# Fitting a helical minibinder to the loops of a capsid protein

How do you grip a surface made largely of loops, where greasy side chains lie among charges and exposed backbone? Covering the greasy groups can pay, but a polar group stripped of water needs a new partner. This is the problem that a site on a capsid protein from Bacilli poses to an 88-residue, three-helix minibinder.

Target sequence: MADKIGDFTLNHLNRYEIDIAGNKTMDDVEKADWAPLAAGINSVTPTSNETVDNSAYYDGGGYESDDVTGMREQLEFAGHRKEGDPAQDFVASKEFTLGNERKTLLRWTRTDGSTVTGMGTLSGIVTSGGAPNAKQTFNVTFTYNGEPQVKQASDNDSGNGDNSGE

Starting binder: SNEEEEEYRRQMEEIREKLERIKKNVKGYSIKRLKIMIKIVELGLKHVKEQKKENPDLAEELKEVIELMEDLLKNIKEALKEKIEASQ

Here is the predicted structure of the unmutated complex.
Amino acid sequence: MADKIGDFTLNHLNRYEIDIAGNKTMDDVEKADWAPLAAGINSVTPTSNETVDNSAYYDGGGYESDDVTGMREQLEFAGHRKEGDPAQDFVASKEFTLGNERKTLLRWTRTDGSTVTGMGTLSGIVTSGGAPNAKQTFNVTFTYNGEPQVKQASDNDSGNGDNSGE
Amino acid sequence: SNEEEEEYRRQMEEIREKLERIKKNVKGYSIKRLKIMIKIVELGLKHVKEQKKENPDLAEELKEVIELMEDLLKNIKEALKEKIEASQ
Repeated sequence: MADKIGDFTLNHLNRYEIDIAGNKTMDDVEKADWAPLAAGINSVTPTSNETVDNSAYYDGGGYESDDVTGMREQLEFAGHRKEGDPAQDFVASKEFTLGNERKTLLRWTRTDGSTVTGMGTLSGIVTSGGAPNAKQTFNVTFTYNGEPQVKQASDNDSGNGDNSGE
Repeated sequence: SNEEEEEYRRQMEEIREKLERIKKNVKGYSIKRLKIMIKIVELGLKHVKEQKKENPDLAEELKEVIELMEDLLKNIKEALKEKIEASQ
């Protein structure tokens, strides 16, 4: 049962796990080493960005491409740096790298029990900042590259039901 | 591909802006913060140098990142030395 104390229940119920093995494709999702982005994180802001492919308008008859050809779901994580946390340490290791090194998998378990899992790119990584006497900041944006895999809560509950009799 | 090249360009711009911002503010940080920043930059240099060795197709971009980070590291160490001497 969700807590009725205001709007804070949504952030409490969402879970975010990053693949610290650094797999670069959903083909390798079974190899993922899921670590939670939770310790030290005090806000997660989801954002959807539309992408329209103008080349598809000219080549594919235009009118079919009026639909958005890509959505860039972004998750912006903010908080304080927790050295030793596996997820944060993984992100920190990518701060100055380029390209493919910044790619990994992320699994977002939403409040209704559904999961959104996909490959994406880490950007906006900050592992030091703030005033000299303030706690060290931690910030990162994860952007799903392409369409993530969405599994409904009923599919997850069915699997969980089989395991709950342990 | 053009999408990959644009991604590298965005990432390069992000890195340049971040390193310049730190360099601009380096003299304002405490001794404790400067020591932490040295650790962060040295670890980052290790990762970027490993990436450059494994990815010849990114050699020029990663060379620039390394040069910027080495310059920043020099500035951080100079600022730290000055602050230690001033505190004596």

However plausible they look, all the structures and binding effects here are computed, not measured. Each mutant is built on the best design so far, called the template, and compared with it. Residues belong to the binder unless marked as the target's.

## The helices facing the target's F96 loop

Problem: In your opinion, does E3W/G44M/Q51H push predicted affinity up or down? E3 has no lasting contact, and G44 grazes the target's F96. Q51 rests against the target's T97 and E101 and hydrogen-bonds to its L98 backbone.

Solution: Down, so the starting design remains the template. M44 settles against the target's F96 and W3 finds no partner, while H51 only brushes the target's E101. Losing the glutamine's contacts may outweigh what methionine adds.

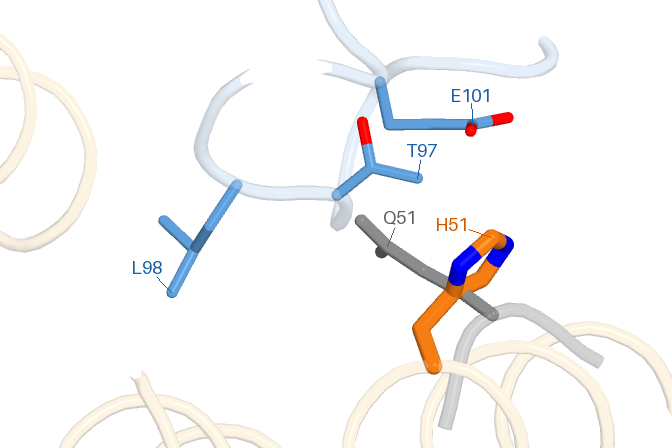
Q51H beside the target's T97, L98 and E101, with the old side chain gray, the new one orange and target residues blue. Throughout, dashed lines are the polar contacts of just the one model drawn; the discussion ignores those that don't recur across predictions.

Problem: How does M37Y/I40L/L72A affect the computed favourability of binding? M37 grazes the target's S128, I40 skims several target residues including F96, and L72 has no stable contact.

Solution: It goes up, and this mutant becomes the template. L40 nestles against the target's A92, S93 and F96, Y37 makes only light contact, and A72 makes none. I15 and I22 gain hydrophobic contacts as L62 and M69 lose theirs. Leucine branches farther from the backbone than isoleucine and may fit better, though no edit is isolated.

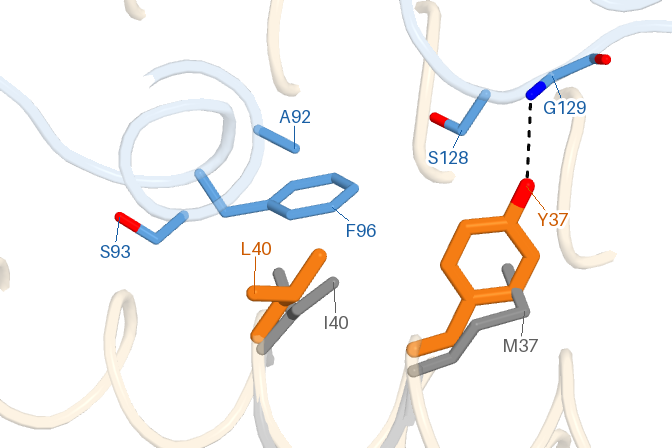
I40L and M37Y near the target's A92, S93, F96 and S128, with the old binder laid onto the new pose.

Problem: Can I15T/K18R/N25I be regarded as beneficial for modelled engagement? I15 lies against the target's F96 and L98, and N25 against its P132. K18 touches the target's F96, forms a salt bridge with its E95 and hydrogen-bonds to its I125 backbone.

Solution: No, it is about neutral, and the template stays. T15 makes only glancing contacts and I25 none, while R18 keeps the salt bridge but loses the backbone bond. New contacts from Y29 and Y37 may offset the losses.

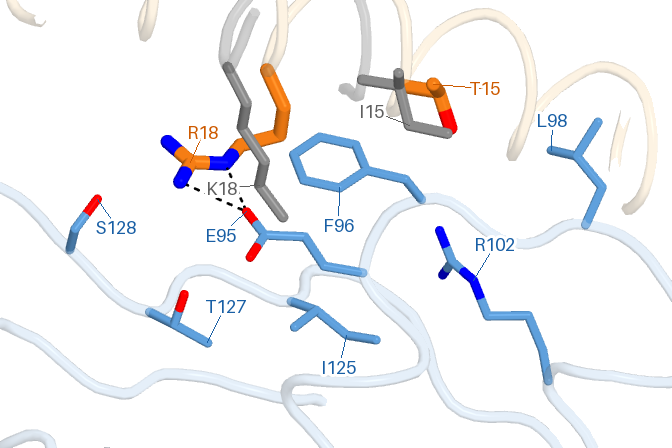
K18R and I15T with the target's E95, F96, L98 and I125.

Problem: Does I15V/Y37E/L43V enhance predicted binding? I15 sits on the target's F96 and L98, Y37 skims its F96 and S128, and L43 grazes its S93.

Solution: No, it is essentially unaltered, and the edits are dropped. V15 still reaches the target's F96, E37 hydrogen-bonds to its S128, and V43 still grazes its S93. Position 15 apparently tolerates a smaller side chain.

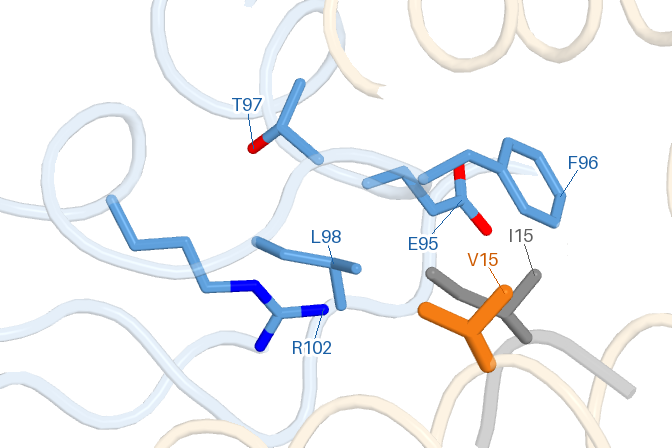
I15V beside the target's F96 and L98.

Problem: Is Q11V/V41Y/M69I expected to bind less well than the template? Q11 hydrogen-bonds to the target's G99 backbone and leans on its R102. V41 presses on the target's F96, which M69 just reaches.

Solution: Yes, less well. V11 keeps only the contact with the target's R102. Y41 and I69 both meet the target's F96, but I15, R21 and I22 each lose a contact. Crowding around that ring may disturb helix 1, though the edits cannot be separated.

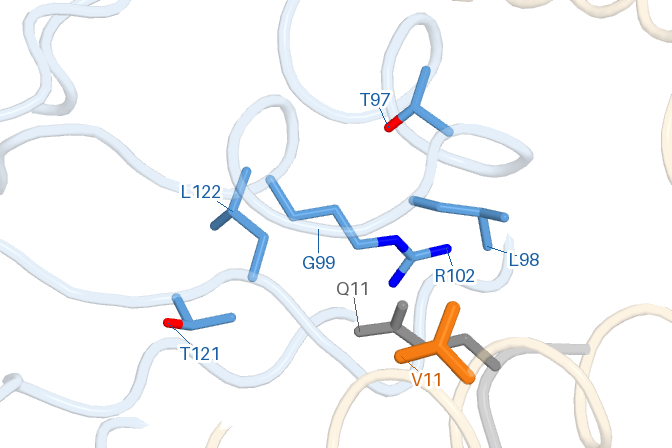
Q11V near the target's L98, G99 and R102.

## From the target's T97 to its N133 loop

Problem: With H47N alone, is the binder predicted to hold on as well as before? H47 lies against the target's T97 and E101.

Solution: Yes, and even better, so H47N joins the template. N47 keeps both contacts and adds a hydrogen bond to the target's L98 backbone. The credit belongs to this edit, probably because the compact amide can satisfy an exposed backbone group.

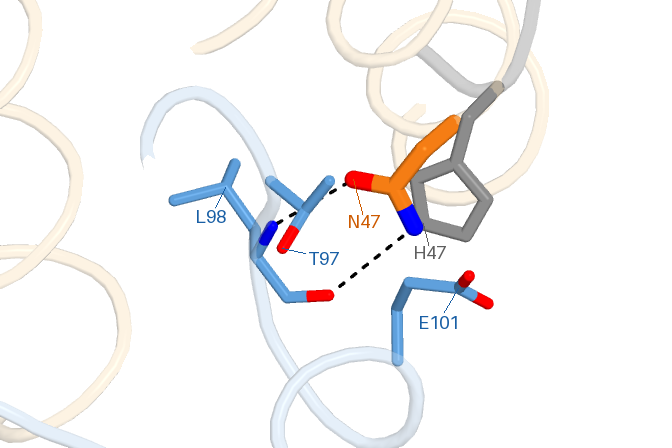
H47N with the target's T97, L98 and E101.

Problem: Which way would you say R21H/R33H/L40W moves predicted affinity? R21 rests on the target's G129 and G130, R33 hydrogen-bonds to its Q136, and L40 sits against its F96.

Solution: Down. H21 retains only the target's G130, H33 brushes its E83, and W40 contacts its S93 and F96. Y29 also loses a hydrogen bond to the target's backbone. Tryptophan may be too bulky here, or the shorter histidines may loosen the hold on the loop.

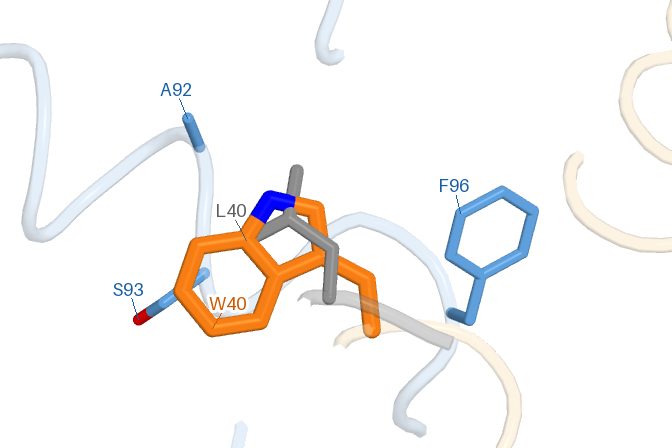
L40W beside the target's A92, S93 and F96.

Problem: What does the charge reversal R33E do to the computed favourability of binding? R33 lies along the target's Q136 and hydrogen-bonds to it.

Solution: It is about unaffected, and the template keeps R33. E33 bonds instead to the target's N133 backbone, while Y37 trades packing for a hydrogen bond at the target's S128. One polar arrangement seems to substitute for another.

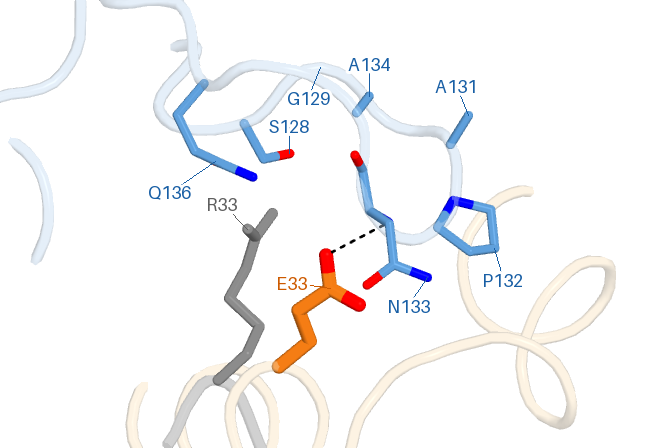
R33E among the target's S128, N133 and Q136.

Problem: Does I22V count as beneficial for modelled engagement? I22 touches the target's F96.

Solution: No, it is inconsequential and is not kept. Valine, one carbon smaller, no longer reaches the target, which suggests that this contact contributes little.

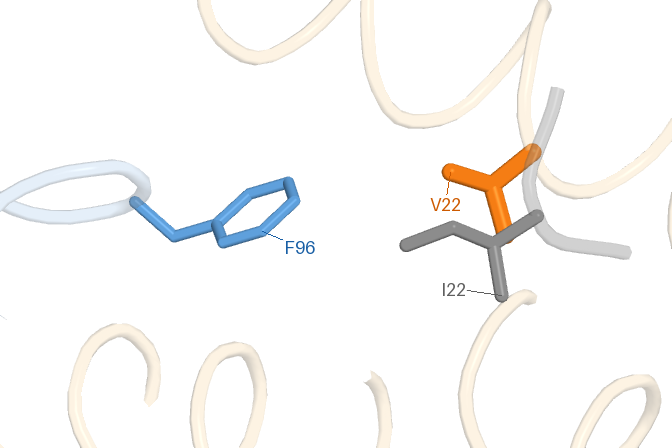
I22V next to the target's F96.

## The middle of helix 2 and its neighbours

Problem: Is predicted binding enhanced by Y37M/L40I/M69V, which restores two starting residues? Y37 rests on the target's S128 and bonds to its backbone. L40 presses on the target's F96, which M69 grazes.

Solution: No, it is reduced. M37 keeps the packing without the bond. V69 meets the target's F96, but I40 and I22 both lose that ring. This supports, without proving, a preference for leucine's shape at position 40.

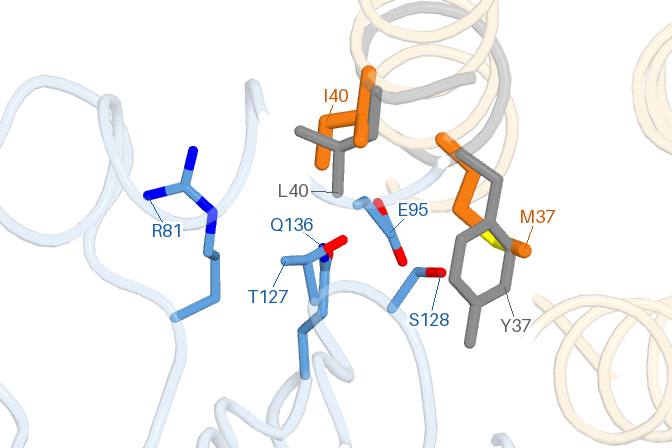
L40I and Y37M near the target's E95, T127, S128 and Q136, with the old binder laid onto the new pose.

Problem: Should we expect R33D/L40F/V41E to bind less well than the template? R33 bonds to the target's Q136, while L40 and V41 both contact its F96.

Solution: Yes, far less well in the prediction. D33 has no partner, F40 lies against the target's E83, and K32 loses its salt bridge to that residue. E41 puts a carboxylate against the target's F96. Burying a charge and misplacing a large ring are both plausible costs.

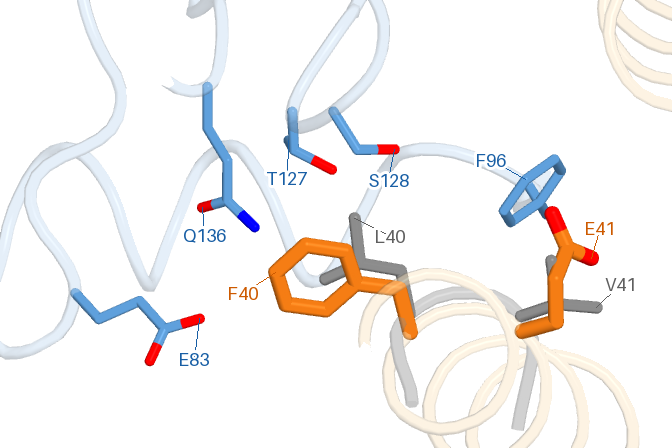
L40F and V41E with the target's E83 and F96, the old binder overlaid on the new pose.

Problem: Does E3Y/I15M/Y37F still hold the target as well in the model? E3 skims the target's V52, I15 sits on its F96 and L98, and Y37 bonds to its S128 backbone.

Solution: Yes, about as well, and the template is unchanged. Y3 meets the target's R72, M15 adds a contact with its T97, and F37 rests on its S128 without a hydrogen bond. The tyrosine hydroxyl looks dispensable, unless the other edits compensate.

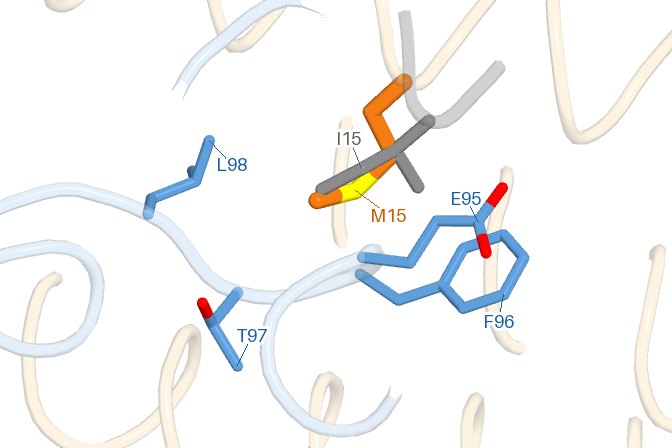
I15M against the target's F96, T97 and L98.

Problem: Would you guess that L19H/Y29F/L40F sends predicted affinity up or down? L19 and L40 both touch the target's F96. Y29 lies on the target's P132 and bonds to its G130 backbone.

Solution: Down, by a lot, and the binder shifts on the target. H19 loses contact, F29 keeps only its packing, and F40 lies among the target's charged R81, E83 and D89. V41 also leaves the target's F96, so the likely cause is the breakup of the hydrophobic cluster around that ring.

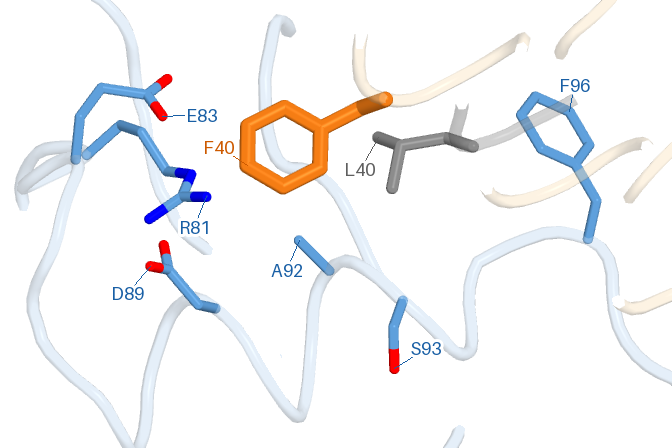
L40F with the target's R81, E83, D89 and F96.

## Along helix 1

Problem: How does the computed favourability of binding respond to E7L/L19R/I22V? E7 grazes the target's T121, while L19 and I22 rest on its F96.

Solution: It falls sharply. L7 and V22 have no lasting contacts, R19 hardly reaches the target's F96, and L40 loses hold of it. Since I22V alone is about neutral and E7 touches so little, suspicion falls on L19R, which puts a charge in a greasy spot.

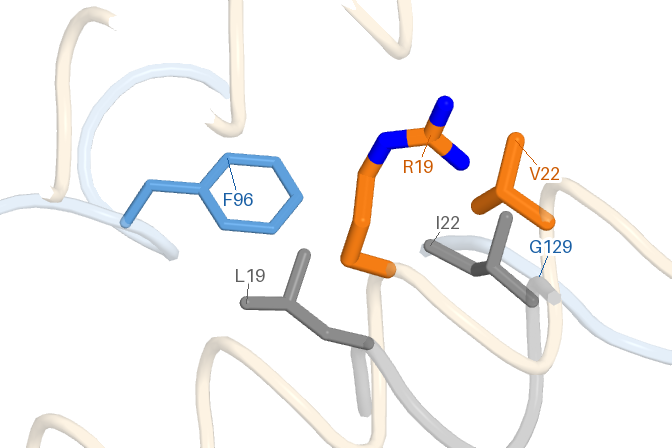
I22V and L19R near the target's F96 and G129.

Problem: Is Q11L/K18W/L62F beneficial for predicted engagement? Q11 touches the target's L98 and R102 and bonds to its G99 backbone. K18 pairs with the target's E95, touches its F96 and bonds to its I125 backbone. L62 grazes the target's L98.

Solution: No, it is detrimental. L11 contacts the target's L98, R102 and S123, W18 its E95, F96 and V126, and F62 its L98. The salt bridge and both backbone bonds are gone, however. Covering the target's E95 without a countercharge may be the cost, since the tolerated R18 keeps that pairing.

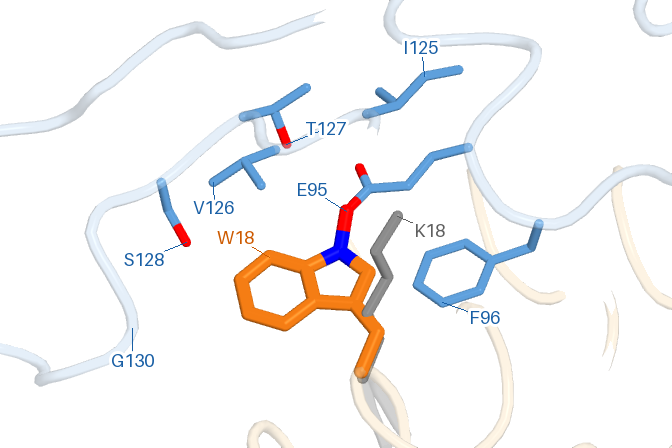
K18W beside the target's E95, F96, I125 and V126.

Problem: Does Q11R/R33E/I76M enhance modelled binding? Q11 touches the target's L98 and R102 and bonds to its G99 backbone, R33 bonds to its Q136, and I76 has no stable contact.

Solution: Yes, it does, and this mutant becomes the template. E33 bonds to the target's N133 backbone, Y37 bonds to its S128, and Q51 gains a contact with its L98. Yet R11 lies against the target's like-charged R102, E14 loses its salt bridge to that residue, and M76 stays off the target. With R33E about neutral alone, the contacts do not readily explain the gain.

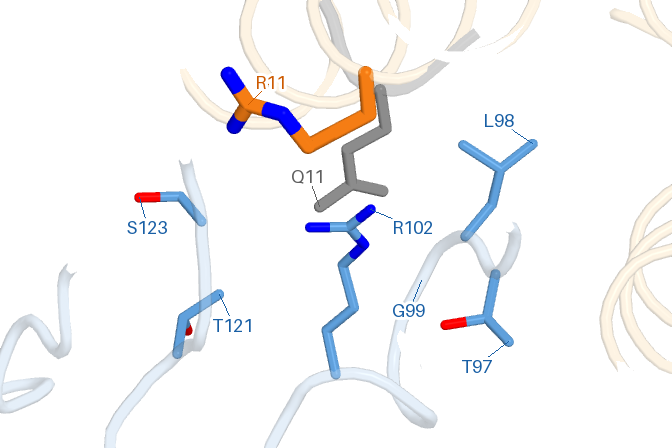
Q11R near the target's L98, G99 and R102.

## The interface as a whole

This last template is the best design. It carries Q11R/R33E/M37Y/I40L/H47N/L72A/I76M and is predicted to bind far better than the start, with a confidently modelled interface.

Final binder: SNEEEEEYRRRMEEIREKLERIKKNVKGYSIKELKIYIKLVELGLKNVKEQKKENPDLAEELKEVIELMEDALKNMKEALKEKIEASQ

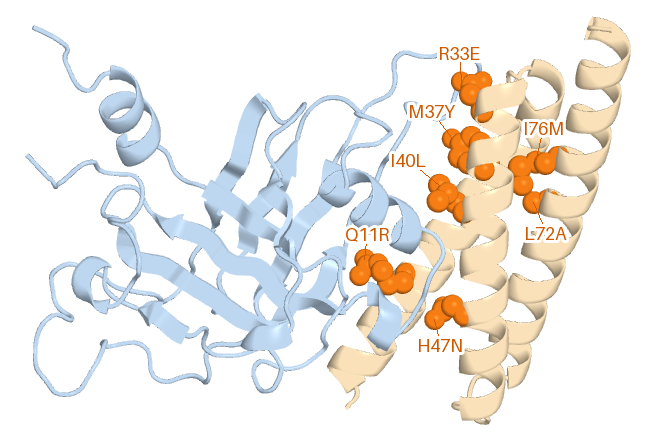
The final complex, with the target pale blue, the binder pale orange and side chains that differ from the start as orange spheres.

What, then, does this target want? The predictions favor aliphatic side chains of moderate size around its F96 and L98. L19, L40 and V41 appear central, whereas positions 15 and 22 tolerate trimming. Around this cluster they favor polar partners: asparagine at 47 for the target's L98 backbone, the only gain traced to a single edit, and probably glutamine at 51 and a positive charge at 18 facing the target's E95. Position 33 accepts either arginine or glutamate, and 37 accepts an aromatic ring or glutamate. At 11, glutamine and arginine appear in better designs than valine or leucine.

The warnings are less certain, because they come from combined edits. The predictions disfavor polar or charged residues at 19, charge or bulk at 41, and aromatic rings or isoleucine at 40. They also argue against adding greasy contact at the expense of the polar pairings that surround the cluster.